# Mutating a minibinder against a Staphylococcus MerR family transcriptional regulator

Target: MSEYSTGELGKLFNISNRSIQFYDKKDLLKPAYIKDNNYRVYTEKEVEKLKIILILKNMDISVLLQS

Starting binder: DKAEELQFEITKLFLEYVDSSFTTPEEIENFRRWFLKELRRLKKEYGMSDKLFKKLKRMRYVVFKEKNLSSIIAVLESFAEEFKEELQ

Co-folded model of the target and the binder:
Amino acid sequence: MSEYSTGELGKLFNISNRSIQFYDKKDLLKPAYIKDNNYRVYTEKEVEKLKIILILKNMDISVLLQS
Amino acid sequence: DKAEELQFEITKLFLEYVDSSFTTPEEIENFRRWFLKELRRLKKEYGMSDKLFKKLKRMRYVVFKEKNLSSIIAVLESFAEEFKEELQ
């Protein structure tokens, strides 16, 4: 079972730590748990959810609002 | 920025299905009705175009037939390719 820090998750998807923290703030992607030292831990479930987030973001559905 | 907010709200709706672990046809049908109700609210609140609304309804129909995460991702990737072709 793989566990990822925020930084490791960001490198896996080539996105910033700030983006991941933003998705947490928006309740799109919460960590699996938080360690005693307050570090966020993400697992493979969060990896799969982030894939979904990025797929939907890449659809650029904002372009379709212009009608 | 309003468009970006709409994007996040739509993403939340799909993620709700992913987090739900629905198993019975009744639970899935109840979710499909809820999802459509939420899409209608977003259409009104954000001024969503009829074209986007129709595409999201089609995505709802196809995605909520899938019961595992990898199949959901594959279907979403297929829709992403369709959207990309329309932008070209």
């Amino acid at each position: 079972m793989s566990e990822y820090s925020t930084g490791e998750l960001g490198k896996l998807f080539n996105i910033s730590n700030r983006s991941i923290q933003f998705y947490d703030k928006k309740d799109l992607l919460k960590p699996a748990y938080i360690k005693d030292n307050n570090y966020r831990v993400y697992t493979e479930k969060e990896v799969e959810k982030l894939k979904i987030i990025l797929i939907l973001k890449n659809m650029d559905i904002s372009v379709l609002l212009q009608s | 920025d309003k468009a970006e907010e709409l994007q996040f709200e739509i993403t939340k709706l799909f993620l709700e299905y992913v987090d739900s672990s629905f198993t019975t046809p009744e639970e899935i049908e109840n979710f499909r009705r809820w999802f459509l109700k939420e899409l209608r609210r977003l259409k009104k609140e954000y001024g969503m175009s009829d074209k986007l609304f129709k595409k999201l309804k089609r995505m709802r129909y196809v995605v909520f037939k899938e019961k595992n995460l990898s199949s959901i991702i594959a279907v979403l990737e297929s829709f992403a390719e369709e959207f990309k072709e329309e932008l070209q």

All structures and binding outcomes here are computer predictions, not measurements.

## S49T + E77D + L87N

Q: Following S49T + E77D + L87N, how does predicted binding compare with the starting design's?

A: It is comparable. In a binder loop, T49 keeps serine's hydrogen bond to the target's L64 backbone and adds packing there. On helix 4, D77 and N87 still touch target I55 and V63. The starting design remains the incumbent.

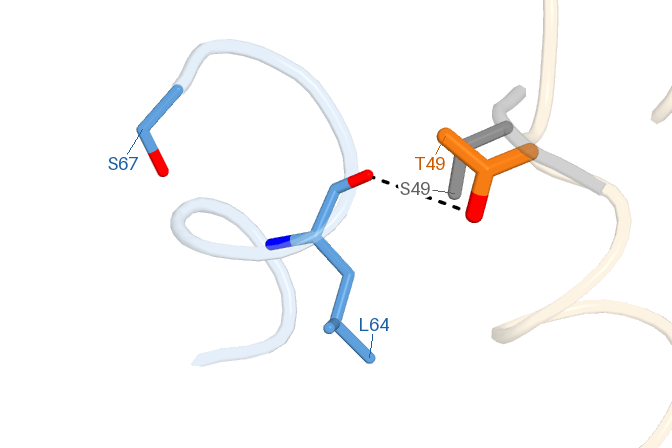
S49T beside target L64 and S67, with the old side chain gray, the new one orange and target residues blue. These views use one predicted model apiece and draw its polar contacts as dashes; the text counts only contacts that most of the models share.

## Q7I + F8D + T11L

Q: What should we expect Q7I + F8D + T11L to do to binding?

A: Probably nothing. On helix 1, I7 gives up a hydrogen bond to the target's L56 backbone and rests against I61. D8 trades aromatic packing on target F22 and L28 for salt bridges to K26 and K57, which L11 also reaches. Gains and losses may cancel, and the incumbent stays.

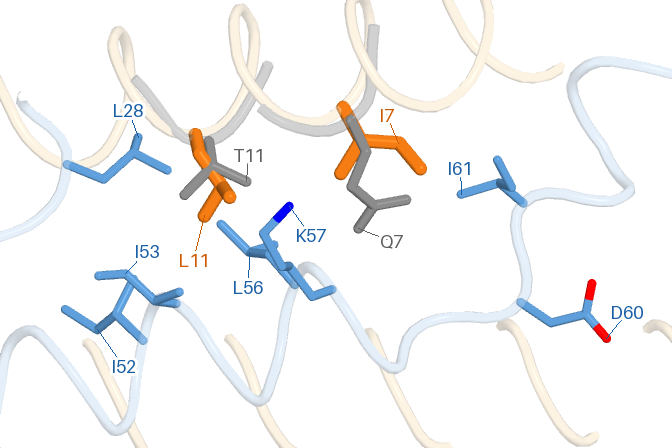
T11L and Q7I near target L28, I53, L56, K57 and I61.

## L6I + I10K + L76K

Q: How does L6I + I10K + L76K look for predicted binding?

A: Very poor, and the model cannot place the binder reliably. In the incumbent, L6, I10 and L76 touch target L65, I61 and the I52/I55 pair, respectively. Forcing two charges against these hydrophobic residues is a plausible cause.

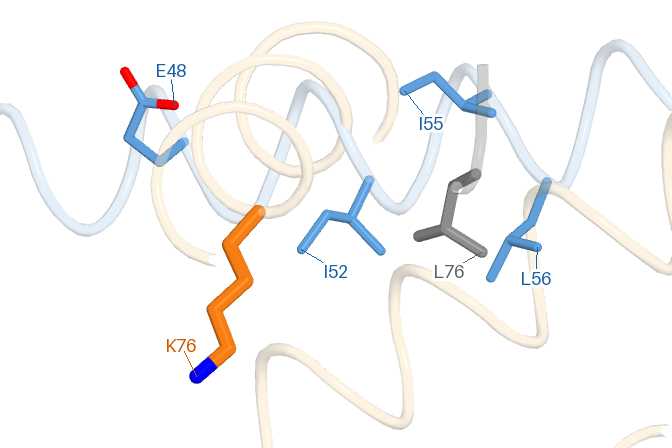
L76K laid onto the incumbent's pose, near target E48, I52, I55 and L56.

## I10T + L52P + L76S

Q: After I10T + L52P + L76S, is the binder predicted to bind more or less avidly?

A: Far less avidly, with no dependable docking arrangement. Binder positions 10 and 76 become small and polar, while proline replaces a leucine that lies against target I61 and L64. Lost hydrophobic packing and a distorted helix 3 could both contribute.

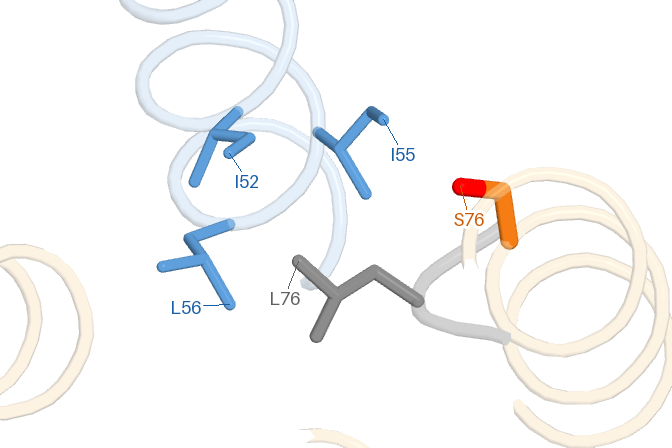
L76S superimposed on the incumbent's pose, beside target I52, I55 and L56.

## Q7I + T11L + A80G

Q: Following Q7I + T11L + A80G, how does modelled binding compare with the incumbent's?

A: It is worse. I7 again swaps its hydrogen bond for target I61, L11 keeps threonine's partners, and G80 nearly loses contact with target M59. The first two mutations were tolerated alongside F8D, so either glycine hurts helix 4 or D8 was compensating.

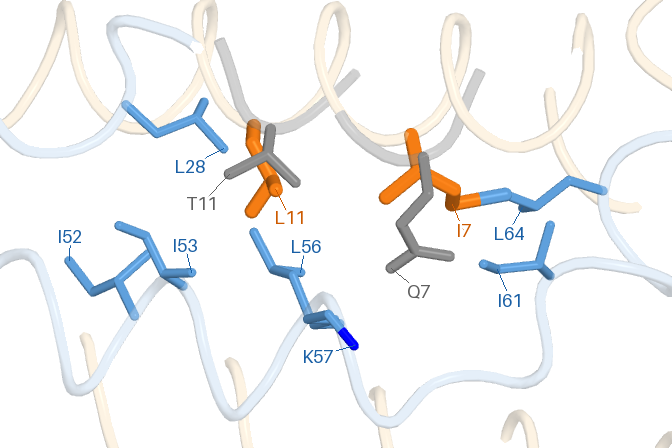
T11L and Q7I among target L28, I53, L56 and I61.

## D19S + K51P + I72P

Q: What effect on binding should we expect from D19S + K51P + I72P?

A: Probably a weakening. S19 cannot retain aspartate's salt bridge to target K49. Neither proline holds a steady target contact, but they may disturb binder helices 3 and 4.

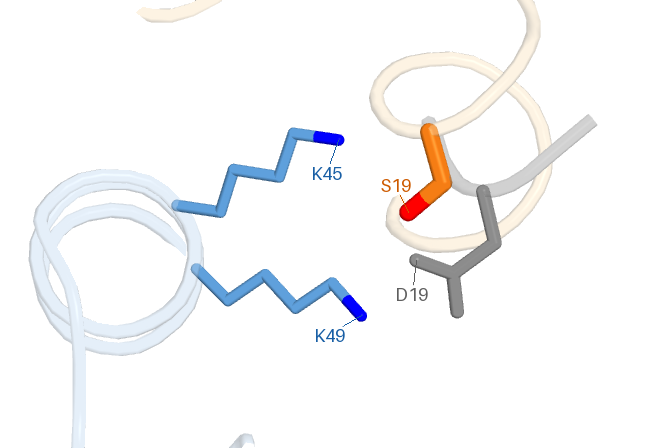
D19S near target K45 and K49.

## K55F + L69P + L87N

Q: How do the predictions look for K55F + L69P + L87N?

A: Promising: binding improves, and this becomes the incumbent. On helix 3, F55 meets target M59, where lysine had no lasting contact; aromatic rings generally suit methionine. P69 keeps touching target E48, and N87 adds L64 to V63. The ring is an appealing explanation, but it is not tested alone.

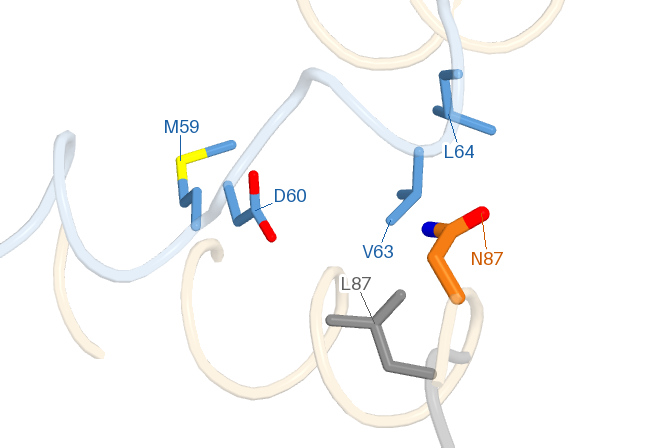
L87N near target M59, D60, V63 and L64.

## Q7M + K12L + I73F

Q: After Q7M + K12L + I73F, is modelled binding more or less avid?

A: Less avid, it seems. M7 and L12 keep some packing but forfeit hydrogen bonds to the target backbone at L56 and K26. F73 shifts from target E48 and I52 toward I55, perhaps because the ring fits poorly.

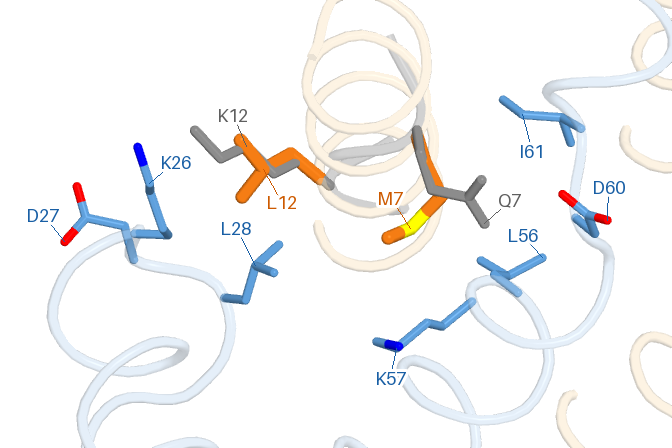
Q7M and K12L near target K26, L28, L56, K57 and I61.

## Q7I + F8D + S49T

Q: Following Q7I + F8D + S49T, how does predicted binding compare with the incumbent's?

A: It is better, and all three carry forward. I7 replaces a hydrogen bond with packing on target L56. D8 leaves target F22 to pair with K26 and K57, and binder E4 also pairs with K26. T49 adds a backbone-to-backbone hydrogen bond with target L64 and nestles against L64 and L65. All three appeared in neutral trials, so the combination or the changed background may matter.

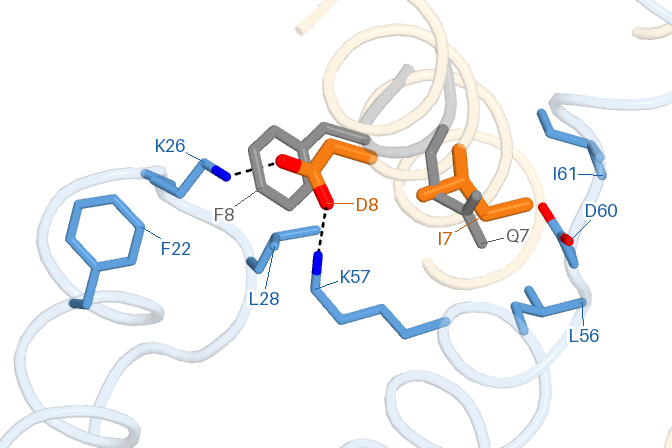
F8D and Q7I near target F22, K26, L56, K57 and I61.

## E4Y + D8W + L15Q

Q: What should we expect E4Y + D8W + L15Q to do to binding?

A: Probably weaken it. Y4 and W8 abandon their salt bridges for packing, Y4 on target I61 and W8 on F22 and L28. Q15 hydrogen-bonds to the target backbone at L28 and K49 but loses I53, possibly a poor trade in a hydrophobic spot.

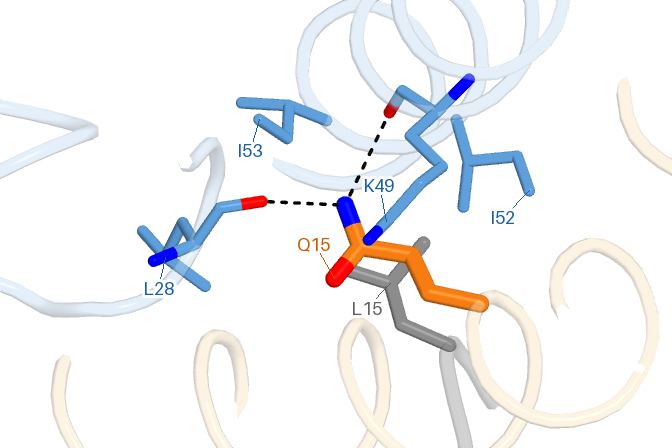
L15Q among target L28, K49, I52 and I53.

## T11L + T49N + I73V

Q: How does T11L + T49N + I73V look for predicted binding?

A: Poor; binding deteriorates. L11 additionally reaches target I52 and K57, and V73 keeps isoleucine's partners. N49, however, loses both kinds of hydrogen bond to target L64 and the packing on L65, which may loosen the loop's hold.

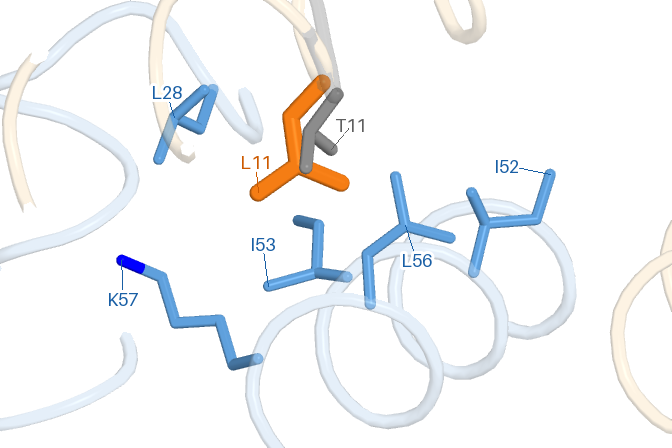
T11L among target L28, I52, I53, L56 and K57.

## D8F + T49N + I73V

Q: After D8F + T49N + I73V, is the binder predicted to bind more or less avidly?

A: Much less avidly. N49 hydrogen-bonds to the target backbone at V63 instead of L64, and V73 loses target E48. F8 regains target F22 but surrenders both salt bridges. Disturbing the loop and helix 1 together may compound the cost.

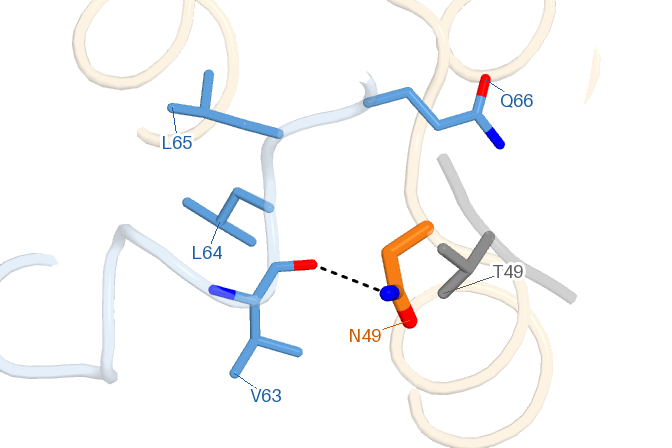
T49N beside target V63, L64, L65 and Q66.

## M48I + T49S + P69L

Q: Following M48I + T49S + P69L, how does modelled binding compare with the incumbent's?

A: It is worse. S49 retains a hydrogen bond to target L64 but loses the backbone pairing and packing, again suggesting that threonine fits best. I48 only grazes target L65, and L69 touches target E48 as proline did.

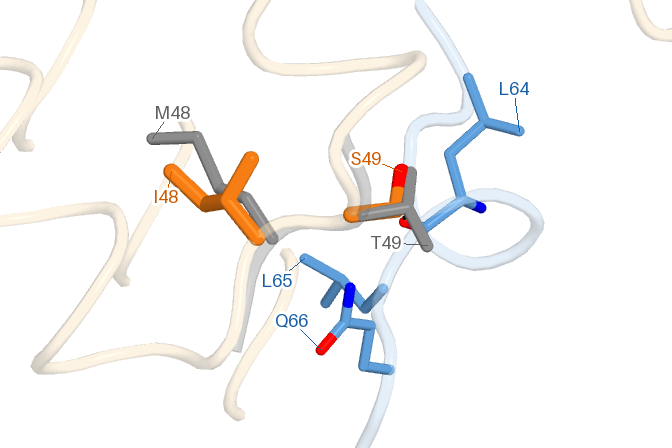
T49S and M48I near target L64, L65 and Q66.

## L15I + V18A + Y46V

Q: What would we expect of binding after L15I + V18A + Y46V?

A: Probably a weakening. I15 keeps target K49, I52 and I53, A18 remains marginal, and V46, on helix 2, settles against target L65. The contacts do not explain the decline.

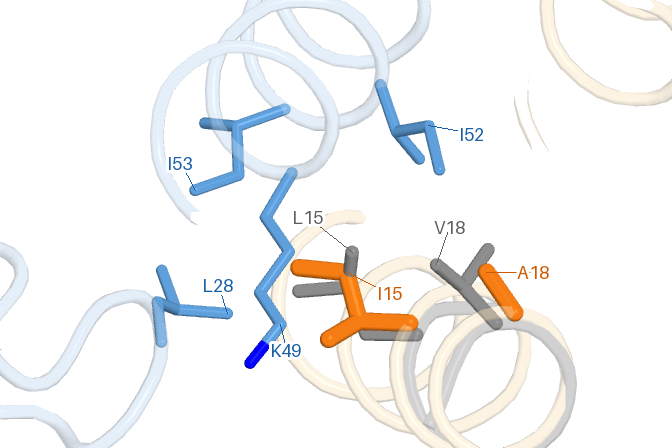
L15I and V18A near target L28, K49, I52 and I53.

## D8F + E77Q + A80S

Q: How do the predictions look for D8F + E77Q + A80S?

A: Unremarkable, with binding about unchanged, so the incumbent stays. F8 spreads over target F22, Y23, K26 and L28, perhaps offsetting its lost salt bridges. Q77 and S80 keep target I55 and M59. Aspartate at binder position 8 appears replaceable.

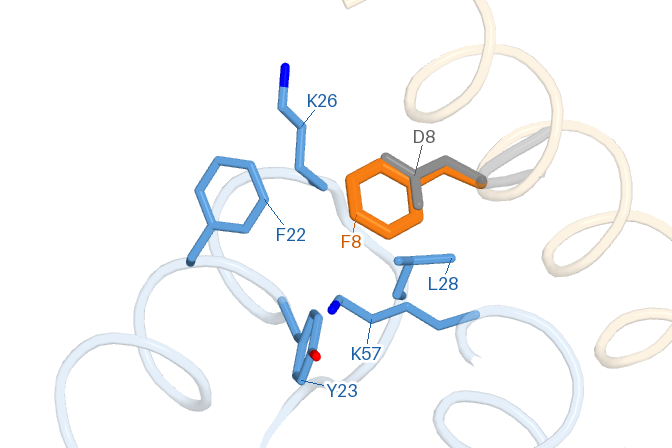
D8F among target F22, Y23, K26, L28 and K57.

## L56F + I73V + E77D

Q: After L56F + I73V + E77D, is modelled binding more or less avid?

A: More avid, it seems, giving a new incumbent. Binder F56 brushes target M59 and I61, while the smaller V73 and D77 keep their partners. Elsewhere, binder E4 gains a salt bridge to target K57, and the two chains' M59 residues meet again. The helices may seat better, though no single mutation can be credited.

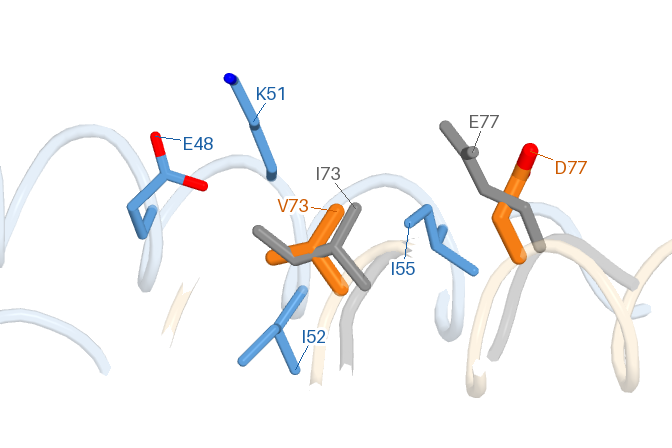
I73V and E77D against target E48, K51, I52 and I55.

## I7L + L15W + M59Y

Q: Following I7L + L15W + M59Y, how does predicted binding compare with the incumbent's?

A: It is far worse. L7 leaves target L56, K57 and I61 for L64, and Y59 loses target M59. W15 adds packing and a hydrogen bond at target L28, but its bulk may displace helix 1, since binder A3, L6 and T11 all lose partners.

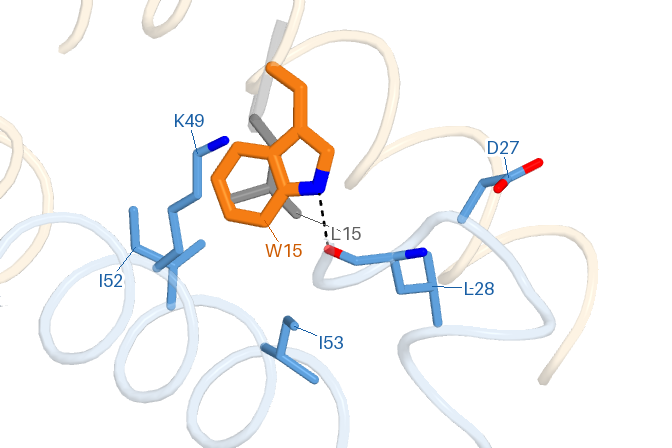
L15W among target D27, L28, K49, I52 and I53.

## What the target wants

The best design is the incumbent established by L56F + I73V + E77D, predicted to bind far better than the start. It also carries Q7I, F8D, S49T, K55F, L69P and L87N.

Final binder: DKAEELIDEITKLFLEYVDSSFTTPEEIENFRRWFLKELRRLKKEYGMTDKLFKFFKRMRYVVFKEKNPSSIVAVLDSFAEEFKEENQ

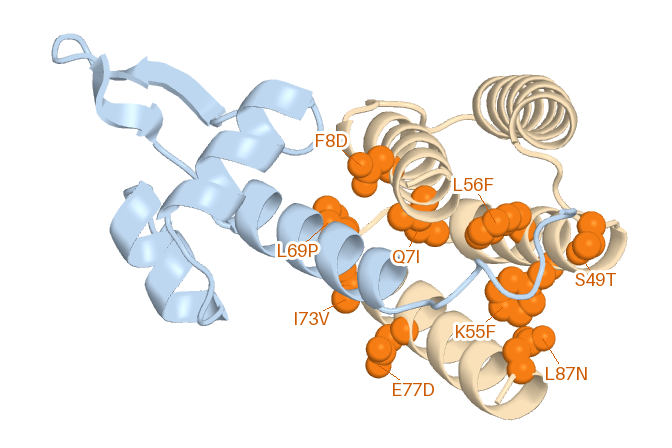
The final complex, with the target pale blue, the binder pale orange and mutated side chains as orange spheres.

The predictions favor modest side chains over the target's hydrophobic L28, I52, I53, L56 and I61: binder I7, T11 and L15 on helix 1, and V73 and L76 on helix 4. Around target M59, I61 and L64, they favor nonpolar cover from binder L52, F55, M59 and F83.

Binder acids E4, D8 and D19 complement target K26, K45, K49 and K57, although phenylalanine can serve at position 8. Binder K12 hydrogen-bonds to the target's K26 backbone. In the binder's loop, threonine is the favored residue at position 49, gripping target L64 through both packing and hydrogen bonds.

Because mutations came in groups, the warnings are inferences. The predictions disfavor polar or charged residues at binder positions 10 and 76, large rings at 15, 59 and 73, and asparagine at 49. They also argue against proline at 51, 52 or 72, though it is accepted at 69.